Side-chain changes in a nanobody designed against a Snodgrassella transcriptional regulator

The target was a transcriptional regulator from Snodgrassella, possibly a single domain of the full protein. The site addressed by the nanobody (VHH) combined helical surface with adjoining loops and part of the target's C-terminal stretch. All structures and binding effects described here were predicted by computation, and none was measured.

Target sequence: MNIYIQKAIKKVGSQAKLARKLKISKGAVSSWLRGINNVPPKKALEIEKLTNISAISIVFPDRENKNDNPSKPDFE

Starting nanobody sequence: QVQLQESGGGSVQAGGSLTLSCAASGYGFRLEVAGWFRQAPGKENEGVAAIDISEGAATYADSVKGRFTISRDNAKDTVYLRMNSLKPEDTAIYYCASGVLDLSTGKRKQYWGQGTQVTVSS

Co-folded model of the target and the binder:
Amino acid sequence: MNIYIQKAIKKVGSQAKLARKLKISKGAVSSWLRGINNVPPKKALEIEKLTNISAISIVFPDRENKNDNPSKPDFE
Amino acid sequence: QVQLQESGGGSVQAGGSLTLSCAASGYGFRLEVAGWFRQAPGKENEGVAAIDISEGAATYADSVKGRFTISRDNAKDTVYLRMNSLKPEDTAIYYCASGVLDLSTGKRKQYWGQGTQVTVSS
Repeated sequence: MNIYIQKAIKKVGSQAKLARKLKISKGAVSSWLRGINNVPPKKALEIEKLTNISAISIVFPDRENKNDNPSKPDFE
Repeated sequence: QVQLQESGGGSVQAGGSLTLSCAASGYGFRLEVAGWFRQAPGKENEGVAAIDISEGAATYADSVKGRFTISRDNAKDTVYLRMNSLKPEDTAIYYCASGVLDLSTGKRKQYWGQGTQVTVSS
């Protein structure tokens, strides 16, 4: 799950509302939320403008979830 | 499995420039997004830049806008960070990351490099 997309949905009100503001399908937002598709940086920037959530965190949500990817470096 | 390897780090004087490279290697993959993160001693990691591999559209942290440029060479599966007008506060370990499609499974996974040190002296 992309926790930053989850936060964006919460701030805007719903998946449908976020999809409408971004001019994309609700299915595309759902695929980002579930981690099925990578969030394009251009769309992540649009989300940042709407919500003040970091676009780079939206693109790379696993940075905060250190146990999901064994190749991921350990940050202090 | 995909491996990301950073290179191009080093020491420079303030005002100087460096270009970091991140080469992806492995089999049966396609890079979709890539980015750079950095971690200075005693600080949390900070996203620096991200790029859409197919479209080339990029975004930057406010702290580096106008000084850093992310780019890619899709033929080499390599992502670059050109860093100009370097400041002592840019001193950090720089990590590349990429969101990658596994062509055999259709599944996506994010990979991270091991980091390269950048040191900027005043």

Residues were numbered sequentially along each chain, without an antibody numbering scheme. In the starting model, nanobody Val33, Phe37 and Ala97 gathered around target Phe60, while the framework residues Gln39, Asn45, Tyr95 and Trp112 met a region running from target Arg63 to Phe75. All changes were made in the nanobody. Each variant was built on and compared with the reference, meaning the best design up to that point, which was initially the starting sequence.

Q110E changed a CDR3 glutamine that hydrogen-bonded to the backbone of target Val59 and lay against Phe60. The variant was a poorer predicted binder, and it could not be placed reliably on the target. Glutamate has the shape of glutamine but cannot donate a hydrogen bond, so it may have left a backbone carbonyl without a partner.

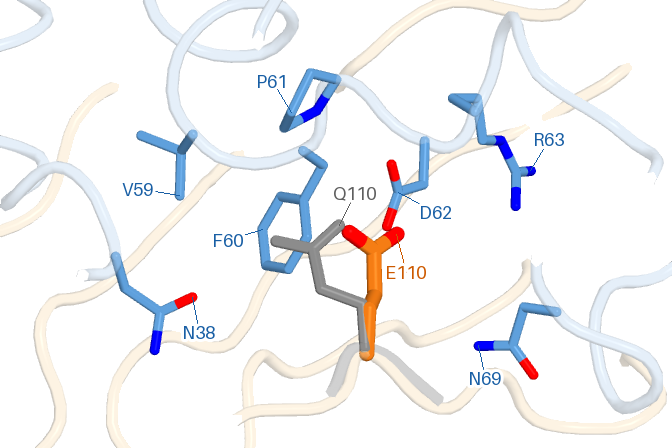
Q110E overlaid on the reference pose near target Val59, Phe60 and Asn69, with the old side chain in gray, the new one in orange and target residues in blue. Here and below, any dashes link polar atoms that lie close in one sampled model; some don't hold up in repeat predictions, and the text doesn't count them.

A50V + Q110E + Y111E combined the same glutamate with changes at Ala50 in CDR2, which grazed target Ile56 and Phe60, and Tyr111 in CDR3, which grazed target Asn69. Together they were predicted to weaken binding. No dependable model of the complex emerged. The missing donor at position 110 may again have mattered, but the three effects could not be separated.

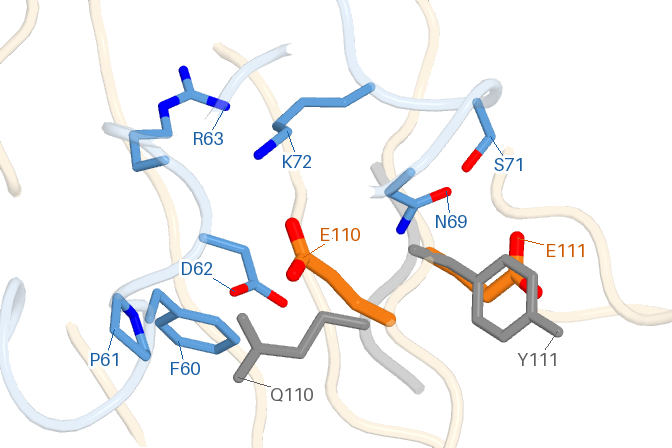
Q110E and Y111E overlaid on the reference pose near target Phe60, Asn69, Ser71 and Lys72.

A34S added a hydroxyl to a CDR1 alanine in marginal contact with target Phe60. The result was a poorer predicted binder. Serine remained just as marginal, while nanobody Gln39 lost its contact with target Phe75 and nanobody Arg108 lost its hydrogen bond and packing with target Asn37. These distant losses suggested a small shift in the pose, although the local contacts did not explain it.

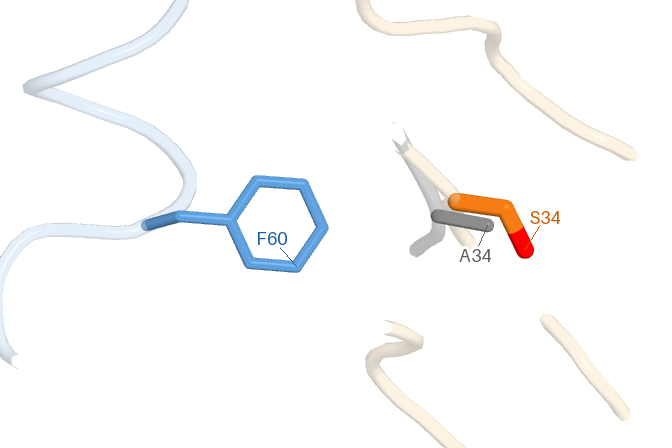
A34S beside target Phe60.

E32L + V33Y + A34I rewrote three consecutive CDR1 positions. Glu32 had hydrogen-bonded to target Asn38, Val33 had nestled among target Asn38, Pro41, Val59 and Phe60, and Ala34 had only brushed Phe60. This was a much poorer predicted binder, with no trustworthy binding geometry. Leucine could not keep the hydrogen bond, and the larger residues may have crowded a close-fitting surface, but no single change could be blamed.

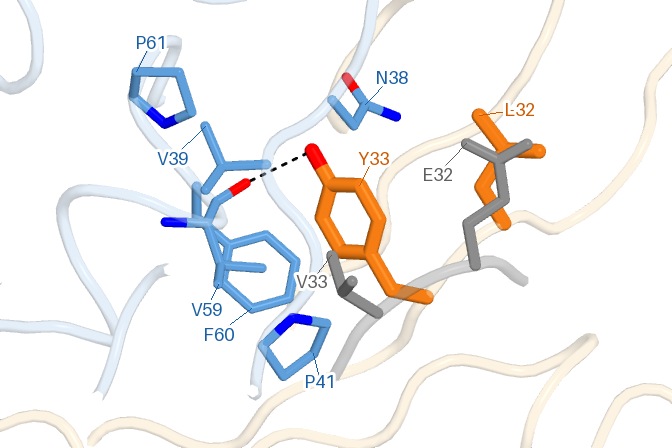
V33Y and E32L near target Asn38, Pro41, Val59 and Phe60.

G99D introduced an acid at a CDR3 glycine on the fringe of target Asn38 and Phe60. It was predicted to weaken binding, and the position of the nanobody became uncertain. A short carboxylate would plausibly be ill suited to the neighborhood of an aromatic ring and backbone carbonyls.

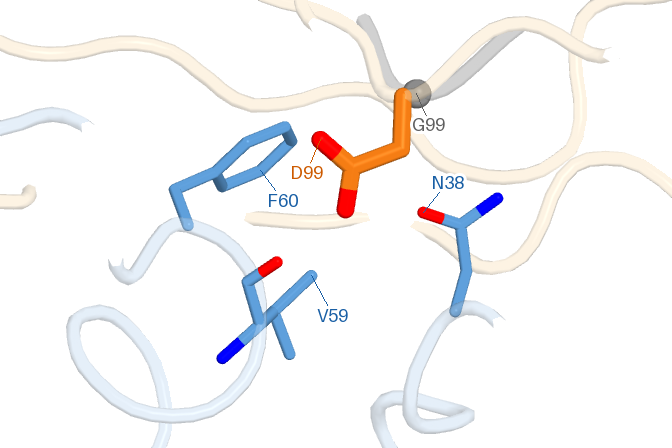
G99D overlaid on the reference pose near target Asn38, Val59 and Phe60.

G35I + R108Y + Q110H altered Gly35 in CDR1, which skimmed target Phe60, Arg108 in CDR3, which lay along target Asn37 and hydrogen-bonded to it, and Gln110, the partner of the target Val59 backbone. The combination was predicted to weaken binding substantially. It gave no reliable complex from which to read new contacts. Added bulk at position 35 and disturbed polar contacts were both possible causes.

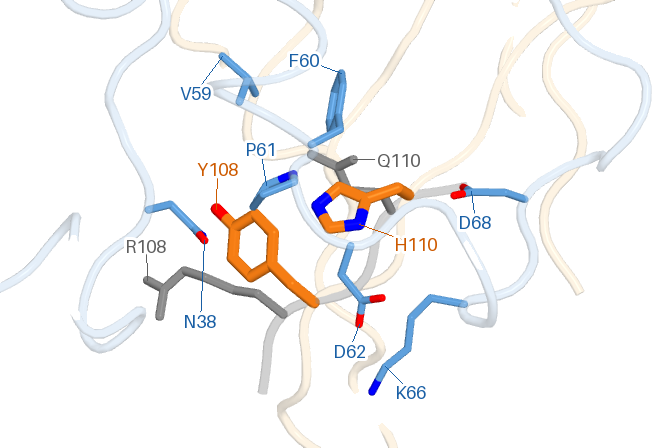
Q110H and R108Y near target Asn38, Val59, Phe60 and Asp62.

G35V changed only the glycine at the edge of target Phe60. This variant was a poorer predicted binder and also lacked a well-defined pose. Taken with the isoleucine variant, it suggested that position 35 had little room for a branched side chain.

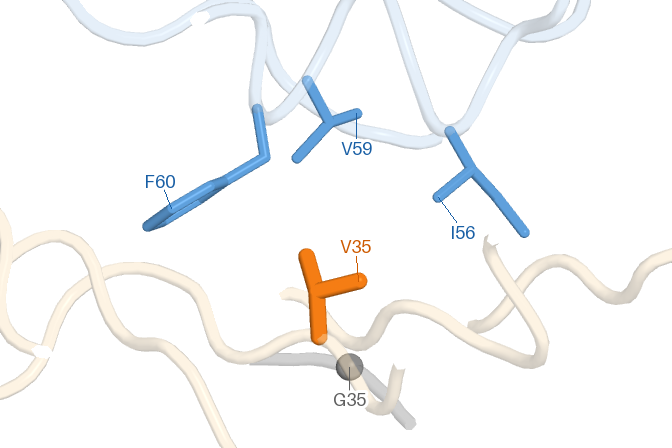
G35V near target Ile56, Val59 and Phe60.

A50V + G99K + Q110E replaced Ala50, in light contact with target Ile56 and Phe60, Gly99, in light contact with target Asn38 and Phe60, and Gln110, which bonded to the target Val59 backbone and rested on Phe60. The variant was a far better predicted binder and became the reference, with all three changes carried forward. Val50 filled out a nonpolar contact with target Pro41, Ile56, Val59 and Phe60. Lys99 lay along target Asn38 and Phe60 and hydrogen-bonded to the Val59 backbone. Glu110 stayed against target Phe60, formed a salt bridge with Lys72 and made a hydrogen bond to Asn69 through its own backbone. Nanobody Arg108 gave up its contacts with target Asn37. A likely reading was that lysine took over the donor role of Gln110, freeing glutamate to pair with a positive charge. That would explain why Q110E had fared poorly before, although this variant did not isolate any one contribution.

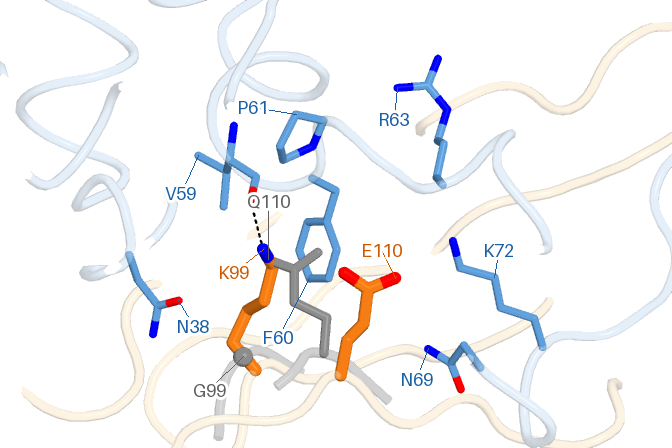
Q110E and G99K near target Asn38, Val59, Phe60, Asn69 and Lys72.

V33T + A34D + K99E changed Val33, now seated against target Pro41, Val59 and Phe60, Ala34 at the margin of Phe60, and Lys99 with its contacts to target Asn38, Val59 and Phe60. A much poorer predicted binder resulted, and its placement was unresolved. The changes put a hydroxyl and two acids around a largely nonpolar patch and removed the lysine amine, any of which could have been costly.

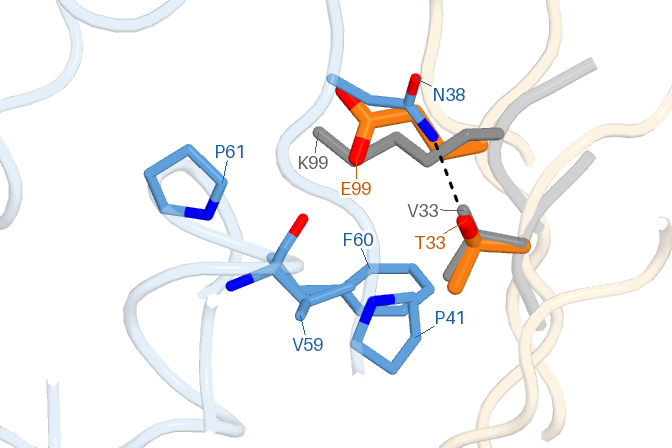
K99E and V33T near target Asn38, Pro41, Val59 and Phe60.

K99M replaced only the lysine that ran past target Asn38 and Phe60 to the Val59 backbone. It was predicted to weaken binding greatly, and no convincing complex was obtained. Methionine offers a similarly long, flexible chain but neither a charge nor a side-chain donor. The charged amine therefore appeared important in this reference, perhaps in part as a counterweight to nanobody Glu110.

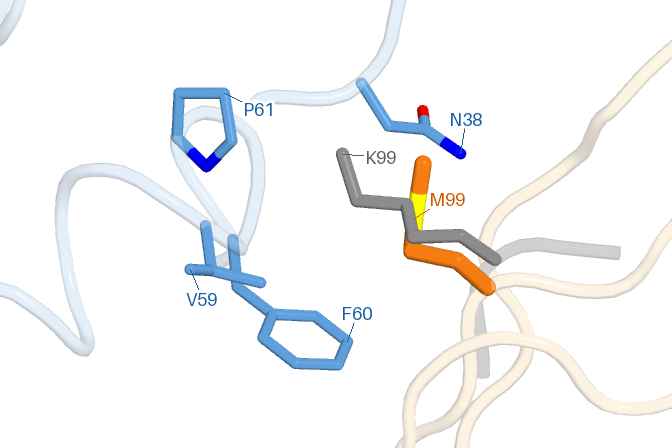
K99M near target Asn38, Val59, Phe60 and Pro61.

Y111E changed a tyrosine that now only just reached target Ser71. Predicted binding was essentially unchanged, and the reference was kept. Glu111 gained a hydrogen bond to target Ser71, but nanobody Lys99 lost its bond to the target Val59 backbone, and nanobody Glu44 came close to the like-charged target Glu64. Gains and losses may have cancelled. The result also suggested that the value of Lys99 did not rest on that hydrogen bond alone.

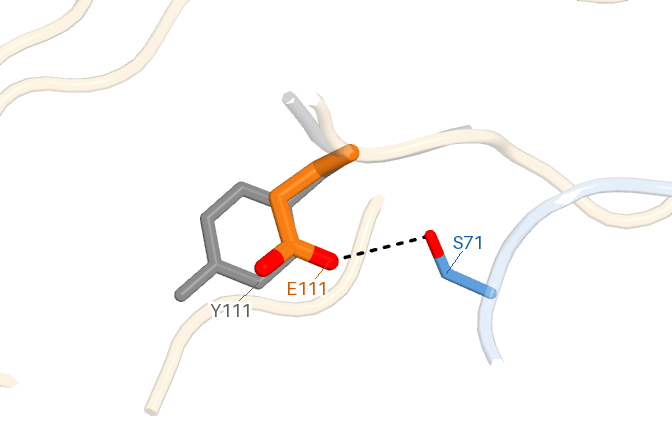
Y111E beside target Ser71.

D52Y enlarged a CDR2 aspartate that leaned on target Pro41. The change made for a poorer predicted binder. Tyrosine still contacted the proline but found no additional partner, and both nanobody Glu32 and Lys99 lost their interactions with target Asn38. Aromatic rings often stack well on proline, but here the extra bulk seemed to disturb neighboring contacts.

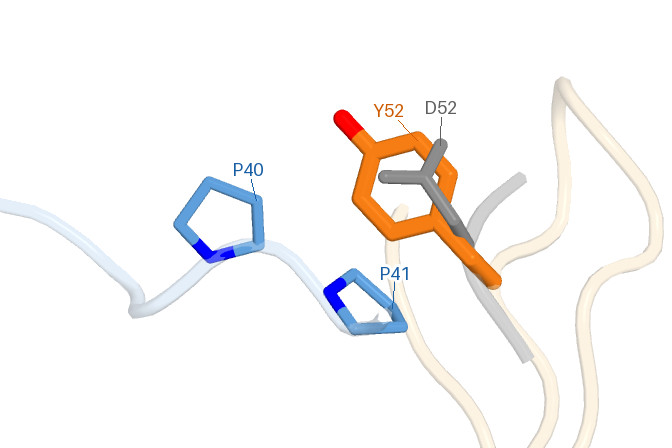
D52Y beside target Pro40 and Pro41.

A34S was tested on the current reference, where Ala34 still lay at the periphery of target Phe60. It left predicted binding about the same and was not retained. Serine made the same faint contact, this time with no losses elsewhere. The remodelled interface may have tolerated the hydroxyl more readily than the starting one, but neither gave it a useful partner.

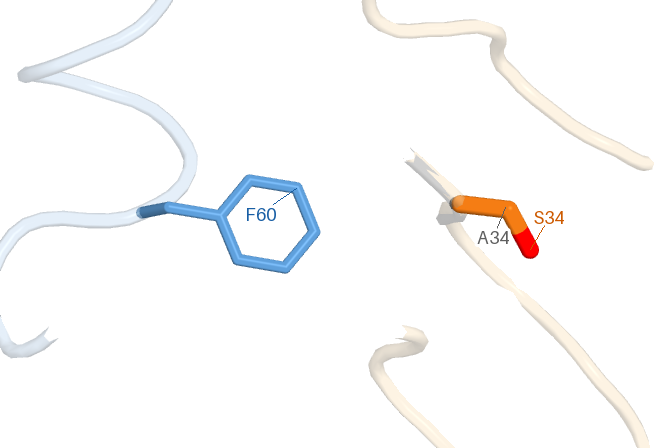
A34S in the current reference, beside target Phe60.

A57F placed an aromatic ring at a CDR2 alanine that scarcely reached target Pro41 and Lys42. It was predicted to strengthen binding and was carried forward as the new reference. Phe57 settled against target Pro41, Lys42 and Leu45 without displacing other contacts. The proline ring, the aliphatic part of the lysine and the leucine probably formed a nonpolar helical surface that alanine had been too short to cover.

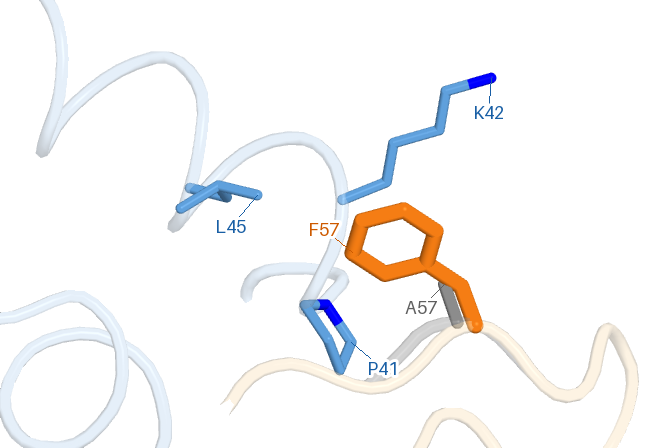
A57F beside target Pro41, Lys42 and Leu45.

A34T + F57Y + S98N added a hydroxyl to the ring covering target Pro41, Lys42 and Leu45, and enlarged Ala34 and the CDR3 residue Ser98, both at the outskirts of target Phe60. Relative to the reference, this was a poorer predicted binder. Tyr57 kept the same partners, Thr34 stayed peripheral, Asn98 made no consistent contact, and nanobody Val50 drew away from target Val59. The new polar groups apparently earned nothing while the central packing loosened, but the responsible change was not identified.

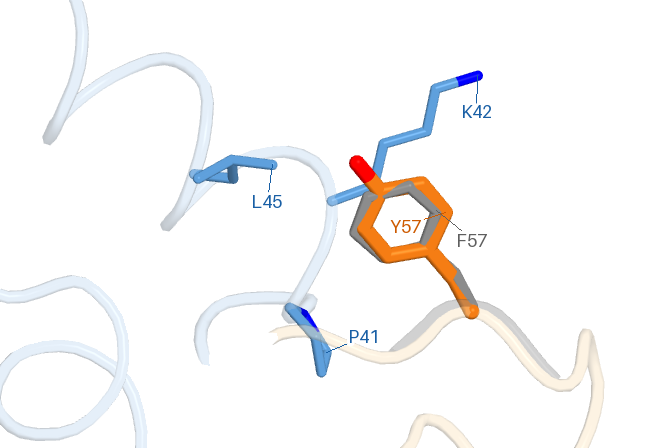
F57Y beside target Pro41, Lys42 and Leu45.

I51R changed a CDR2 isoleucine in slight contact with target Pro41. The change was predicted to weaken binding. Arginine engaged the proline no more closely, nanobody Val50 lost contact with target Val59, and nanobody Glu110 approached the like-charged target Asp62. Residue 51 commonly faces into the core of a nanobody, so a long charged side chain may have distorted the strand carrying Val50.

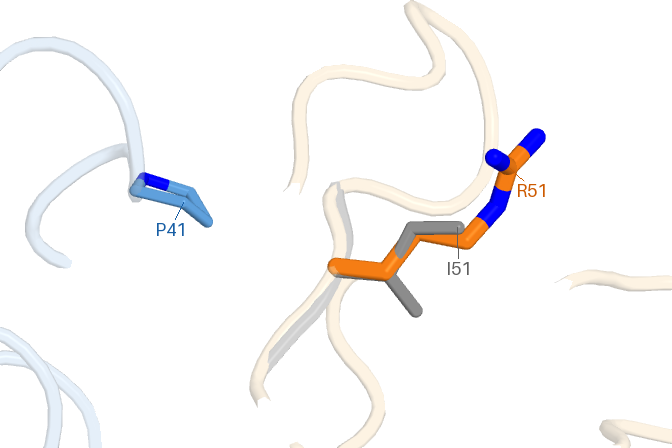
I51R beside target Pro41.

The best design overall was A50V + A57F + G99K + Q110E. It was a far better predicted binder than the starting nanobody, and its interface was modelled with confidence.

Final nanobody sequence: QVQLQESGGGSVQAGGSLTLSCAASGYGFRLEVAGWFRQAPGKENEGVAVIDISEGFATYADSVKGRFTISRDNAKDTVYLRMNSLKPEDTAIYYCASKVLDLSTGKRKEYWGQGTQVTVSS

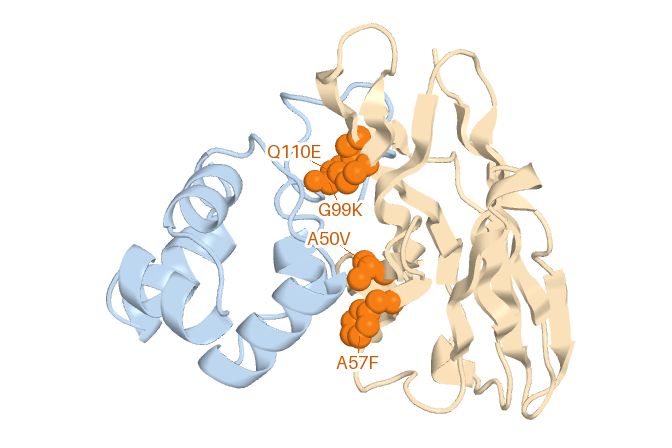
The whole final complex, with the target in pale blue, the nanobody in pale orange and the side chains that differ from the start as orange spheres.

The predictions favored close nonpolar packing around target Pro41, Ile56, Val59 and Phe60, supplied by nanobody Val33, Phe37, Val50 and Ala97, with a phenylalanine at position 57 extending the cover to target Lys42 and Leu45. They favored lysine at position 99, near the target Val59 backbone, together with glutamate at position 110, facing target Lys72. Nanobody Glu32 retained its hydrogen bond to target Asn38, and the framework residues Gln39, Asn45, Tyr95 and Trp112 held target Arg63 and the tail from Ser71 to Glu76, although these framework positions were never varied.

The predictions disfavored Glu110 without Lys99, an acid or methionine at position 99, branched side chains at position 35, arginine at position 51 and tyrosine at position 52. No replacement of Ala34 helped, and variants that made Val33 bulkier or more polar, always alongside other changes, fared badly. Added size was favored where it reached uncovered nonpolar surface, and added charge where it had a suitable partner and left the packing around target Phe60 intact.